Mutating a minibinder against a Bacteroidota DUF3052 protein

The target was a DUF3052 domain-containing protein from Bacteroidota.

Target sequence: MDNILKKLRYGEQERIAVLNAPEDFHDRITGLLPDVQIDTEVNARYLYEFMIAFTPGSADVEKLGPACIQNLSDDGKLWLAYPKGSSRRYKTDINRDRGWETVEETGFRRVSQVAIDDDWSALRFRNTKHIKSAKQNN

Starting minibinder: MSIEIHRMSRGKYVVFVEVNPDFAVRHQVDVDGDGRYSVKAYVLNPDEDEPLEEALAMLRAAASASPMLRAVYRAYRRFLRELRRRRRRQ

A model of the two together, with the target as the first chain:
């Protein structure tokens, strides 16, 4: 499995959502997953086990975060990508620690972070109902 | 008005209950190796005007059609009971 798919914890999902992605990322994922249906908009009739949305600013988090969660399967993988502070291409009002309130209000918490490329990092969000037992063991 | 079954992956399904074009309930159904169903109900857009009882009636009428639809009906009925309790407390 390609390193990015492993980082994002991609499994064997047959249909995923890749929302608001830069063209190079979309092309990369499409090339790595030629047999997977990749939706660039949320389909209301489906529950996704894997979603990644690119949120360059807080307005995008407020729009795309709830839209993803509405159609996320139980304990499905949700990634919200944001521009790195070192990015020369993107200026943003959010970072790893700030700008996620709209998503966290729905009962989701940041649980991990990965680098996608020179411009983007992604945060994984998980419903807190799935976290308690793991947290108690630490 | 329709009930649709969509396969997500092996042993995983969405049962989509559409009451009208503006309202549907999605149910995630997991089937384990023993054939047991684990069902969760999802509401597309929670709203006080949503036709939640119509979705229940649709599922009740469909429950005899298969063990999966029976499981979805039971899970949705429980979801509505829990939702009503929360709304009364708020």

All structures and binding outcomes described here were predicted by computation, and none was measured.

Round 1 tried Y42H on the binder's fourth strand and ranked about level with the starting design, which remained the baseline. Tyr42 had rested against the target's Leu47 and hydrogen bonded to the backbone of its Asp74. The shorter histidine kept only the leucine contact. New contacts elsewhere, with target Glu12 and Glu14, may have offset the loss.

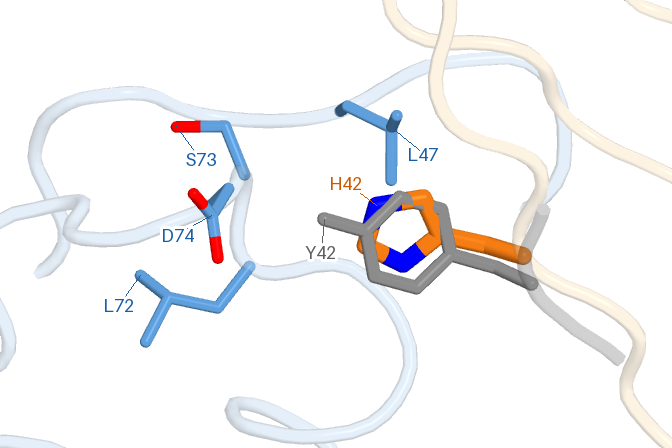
Y42H near target Leu47 and Asp74, with the old side chain in gray, the new one in orange and target residues in blue. These views use one predicted model apiece and draw its polar contacts as dashes; the text counts only contacts that most of the models share.

In round 2, R26K on the third strand was expected to enhance affinity and became the baseline. Arg26 had lain against target Leu47 while hydrogen bonding to the target backbone at Ala44 and Gln70. Lysine preserved all of this and added hydrogen bonds to the target's Asn71 and Tyr46 backbone. Its compact ammonium group probably fitted this cluster of acceptors better than arginine's broad, flat tip.

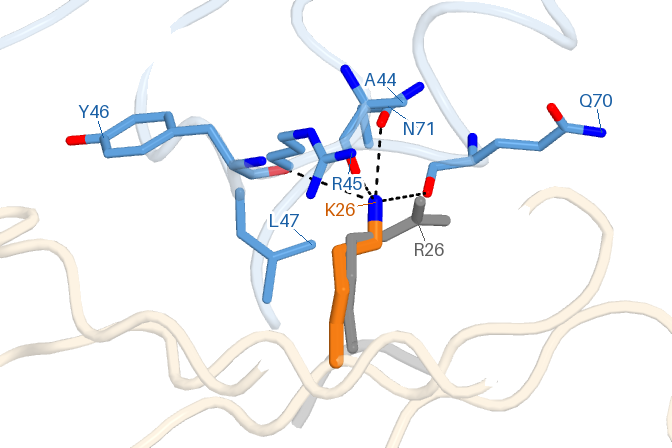
R26K among target Ala44, Tyr46, Leu47, Gln70 and Asn71.

Round 3 placed R10E in a binder loop, ranked lower and was dropped. Arg10 had only grazed target Glu14, and glutamate found no lasting partner. Nearby, the binder's Arg7 stopped packing against Glu14, and its Met8 lost a backbone hydrogen bond to the same residue. A negative charge may have been unwelcome beside this acidic target loop.

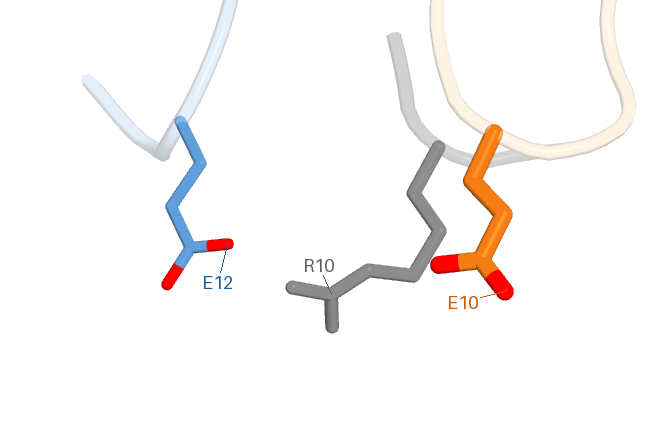
R10E shown with target Glu12.

S9R, on the first strand, left the ranking essentially unchanged in round 4 and was not kept. Ser9 had hydrogen bonded to target Glu49, whereas arginine formed salt bridges with the target's Glu12 and Glu49. However, the Arg7 packing and Met8 backbone bond to target Glu14 disappeared again, perhaps cancelling the benefit of pairing opposite charges.

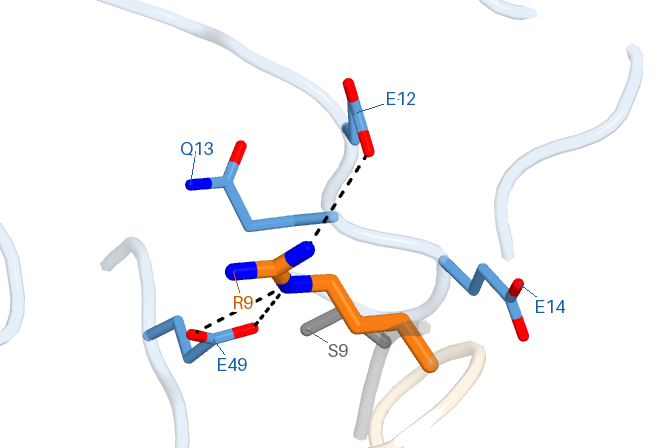
S9R beside target Glu12, Gln13, Glu14 and Glu49.

Round 5 repeated Y42H, now with Lys26 present, and the calculation had no real preference. Histidine again gave up the bond to the target's Asp74 backbone while staying against Leu47, suggesting that this bond was dispensable. The baseline retained tyrosine.

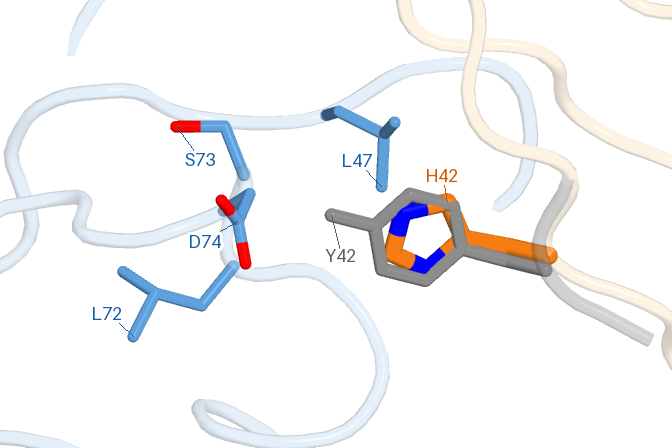
Y42H beside target Leu47, Leu72, Ser73 and Asp74.

Round 6 combined K12R on the second strand with Q28I on the third, and the pair was strongly disfavored and discarded. The binder's Lys12 had formed a salt bridge with target Glu49, and its Gln28 had hydrogen bonded to the backbone of target Asp74. An isoleucine side chain cannot make such a bond, but the variant could not be placed reliably on the target, and neither mutation could be blamed alone.

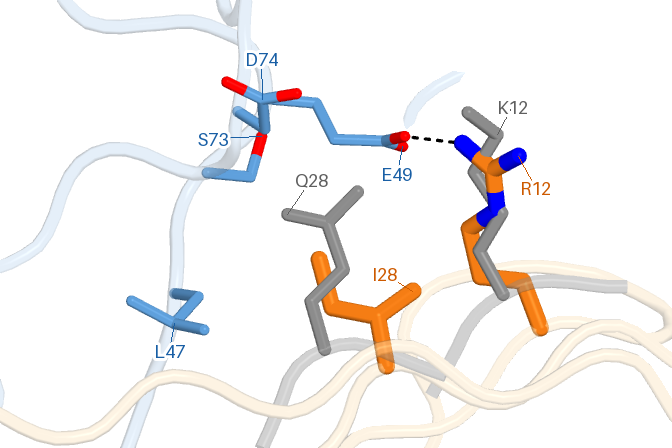
K12R and Q28I with target Leu47, Glu49, Ser73 and Asp74.

In round 7, R7H on the first strand roughly tied with the baseline, which stayed as it was. Arginine's salt bridge and packing with target Glu14 gave way to a histidine hydrogen bond, while the backbone bond to target Tyr46 survived. A polar contact seemed sufficient here, even without a full positive charge.

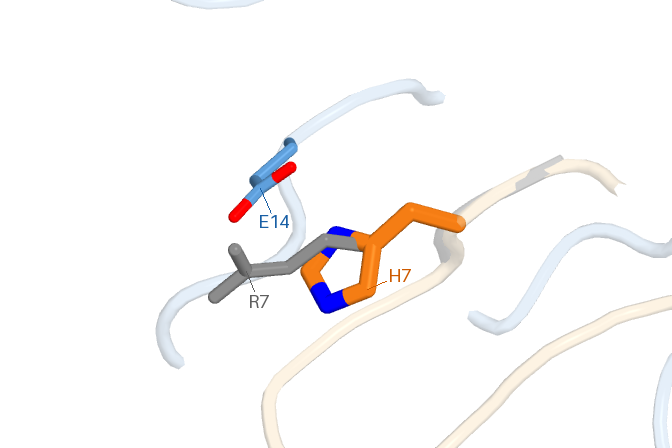
R7H next to target Glu14.

Round 8 introduced S9L, which was expected to reduce affinity and was set aside. Leucine touched target Glu49 but could not replace serine's hydrogen bond to it. Since arginine had been tolerated, the likely problem was not size but a greasy side chain among carboxylates that need polar partners or water.

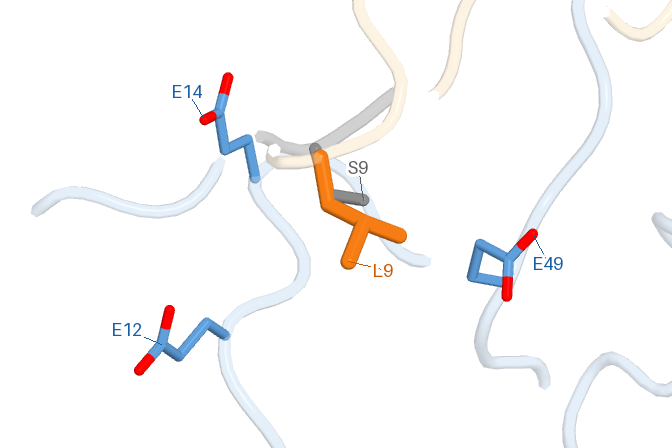
S9L near target Glu12, Glu14 and Glu49.

E4L, early in the first strand, ranked far lower in round 9 and was rejected. Glu4 had formed a salt bridge with target Arg45, which leucine hardly reached. The binder's Lys26 also lost its hydrogen bond to target Asn71. The charge pair appeared to anchor this end of the strand, possibly steadying the neighboring polar contacts too.

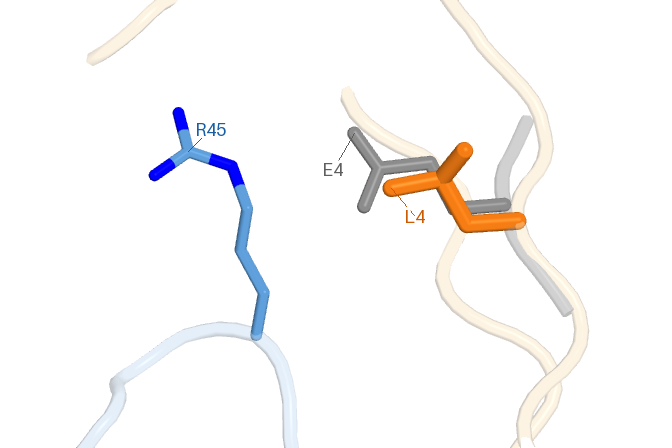
E4L opposite target Arg45.

Round 10 paired R7K with Y42H and came out about even by the score, so neither was adopted. Lysine reproduced arginine's packing and salt bridge with target Glu14, as might be expected of another long, positive side chain. His42 once more held target Leu47 without bonding to Asp74.

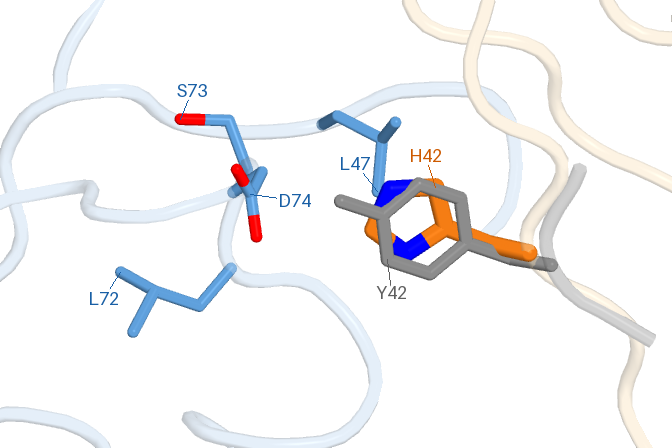
Y42H with target Leu47, Leu72, Ser73 and Asp74.

In round 11, M8N on the first strand was expected to reduce affinity sharply, and methionine stayed. Met8 had nestled against the target's Tyr46, Leu47 and Glu49 while its backbone paired with that of Glu14. The variant gave no trustworthy binding arrangement, so its contacts were unknown. Short, polar asparagine was presumably a poor substitute for a flexible hydrophobic chain on this patch.

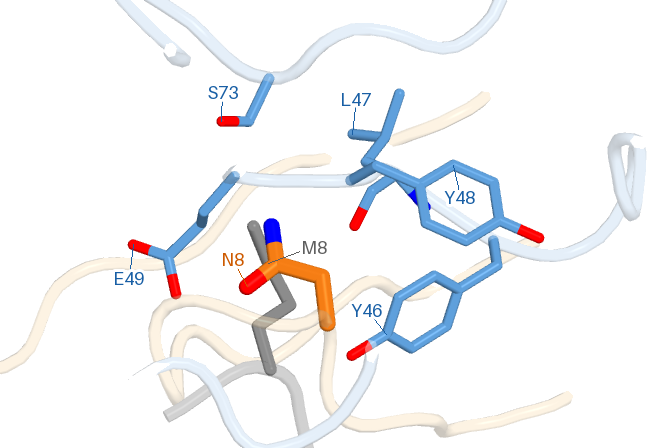
M8N laid onto the earlier design's pose, near target Tyr46, Leu47, Tyr48 and Glu49.

Round 12 brought K12H, which ranked far higher and joined R26K in the baseline. Lysine's salt bridge with target Glu49 became a hydrogen bond plus packing from the histidine. The binder's Met8 also changed partners, leaving target Leu47 to lie against Arg15 and Tyr48 and gaining a backbone hydrogen bond with Arg15. This closer fit of the first strand may have mattered more than the lost charge pair.

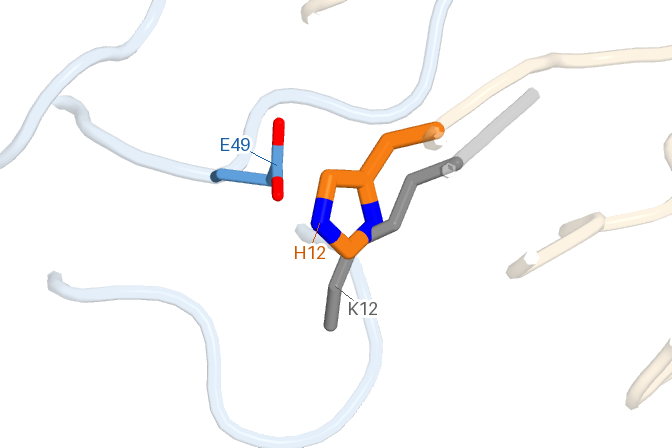
K12H beside target Glu49.

The calculation strongly disfavored F16Y in round 13, and it was not carried forward. Both rings at this second-strand position leaned on target Arg45, but with tyrosine the binder shifted on the target and its Arg10 lost a backbone bond to target Glu14. The added hydroxyl may have been hard to accommodate, though the contacts did not show why the penalty was so large.

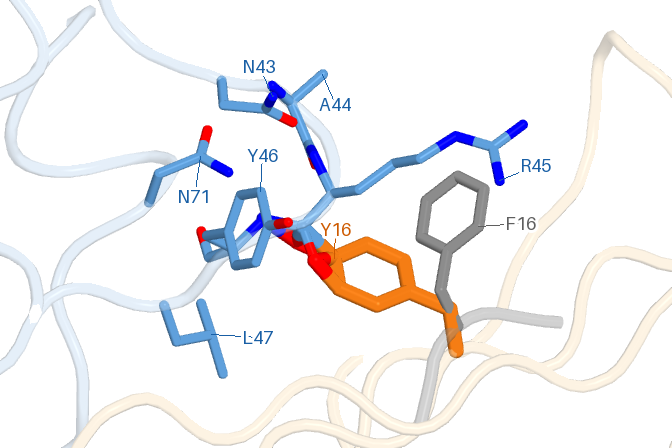
F16Y among target Ala44, Arg45, Tyr46, Leu47 and Asn71.

Round 14 made H12R and D49E together, a combination far inferior by the score that left the baseline intact. Arg12 restored a salt bridge to target Glu49 and reached the backbone of target Asp74. Yet the binder's Met8 returned to its earlier partners, losing target Arg15 and Tyr48. Binder position 49, in the first helix, made no consistent target contact with either side chain, so Arg12 was the likelier cause, although it was not tested alone.

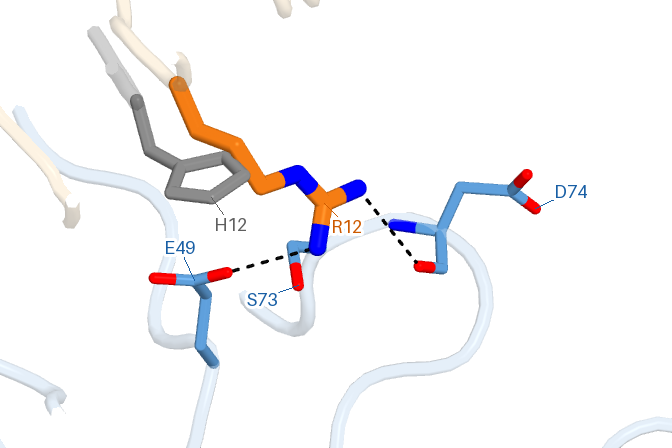
H12R near target Glu49, Ser73 and Asp74.

In round 15, H12M with Y42H was superior by the score, and both entered the baseline. Met12 gave up histidine's hydrogen bond to target Glu49 but lay against both that residue and Leu47, while His42 kept only its usual Leu47 contact. Elsewhere, the binder's Lys26 gained a bond to the target's Tyr46 backbone, and its Leu44 met target Gln70. Extra hydrophobic cover from Met12 was a plausible explanation, given that Y42H had been neutral before, but the gain could be assigned only to the pair.

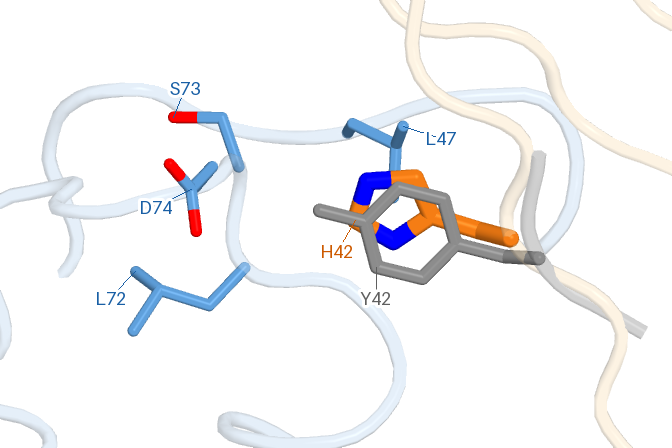
Y42H alongside target Leu47, Leu72, Ser73 and Asp74.

Round 16 put H6I and M8S into the first strand, ranked far lower and was discarded. Ile6 touched target Tyr46 as histidine had. Ser8 hydrogen bonded to the target's Tyr46 and Glu49, but lost methionine's packing against Arg15 and Tyr48 and its backbone pairing with Glu14 and Arg15. This echoed M8N, although a contribution from H6I could not be excluded.

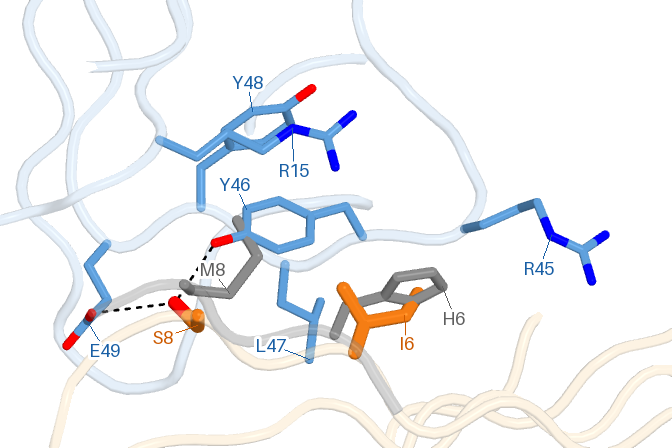
H6I and M8S with target Arg15, Tyr46, Tyr48 and Glu49.

Round 17 combined S9Y with K26L and was expected to reduce affinity greatly, so neither was kept. No dependable model of the complex emerged. Leucine could not supply Lys26's hydrogen bonds to target Ala44, Tyr46 and Asn71, and a bulky tyrosine might have disrupted Ser9's bond to target Glu49. Either or both could have been responsible.

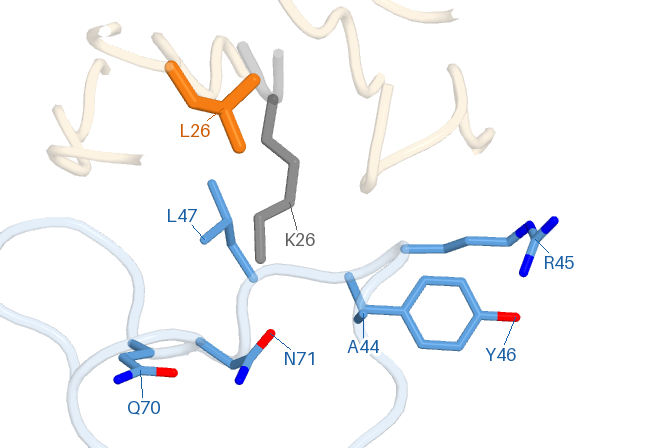
K26L laid onto the earlier design's pose, among target Ala44, Tyr46, Leu47 and Asn71.

The best design was the one from round 15. It carried K12M, R26K and Y42H, ranked far higher than the start and had a confidently predicted interface.

Final sequence: MSIEIHRMSRGMYVVFVEVNPDFAVKHQVDVDGDGRYSVKAHVLNPDEDEPLEEALAMLRAAASASPMLRAVYRAYRRFLRELRRRRRRQ

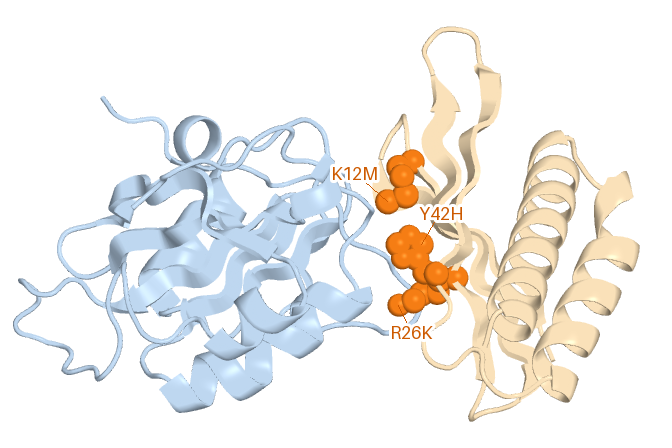
The final complex, with the target in pale blue, the binder in pale orange and the side chains changed by K12M, R26K and Y42H as orange spheres.

Overall, the predictions favored a binder sheet that covered the target loop from Arg45 to Glu49, with hydrophobic packing in the middle and matched polar groups around it. The binder's Met8 lay against target Arg15, Tyr46 and Tyr48 and paired with the target backbone, while its Met12, Val14 and His42 gathered around target Leu47. Binder position 12 did best with histidine or methionine, and position 42 accepted either tyrosine or histidine. Target Arg45 was best met by the binder's acidic Glu4 and nonpolar Phe16, and the nearby backbone oxygens by its Lys26. Facing the target's glutamates, the calculation preferred hydrogen bond donors or positive charges at binder positions 7, 9 and 10.

The changes the predictions argued against were a small polar residue at binder position 8, leucine in place of the polar partners at 4 or 9, a negative charge at 10 and a hydroxyl on the ring at 16. Arginine at 12 and hydrophobic residues at 26 or 28 also looked risky, though each was seen only alongside another mutation.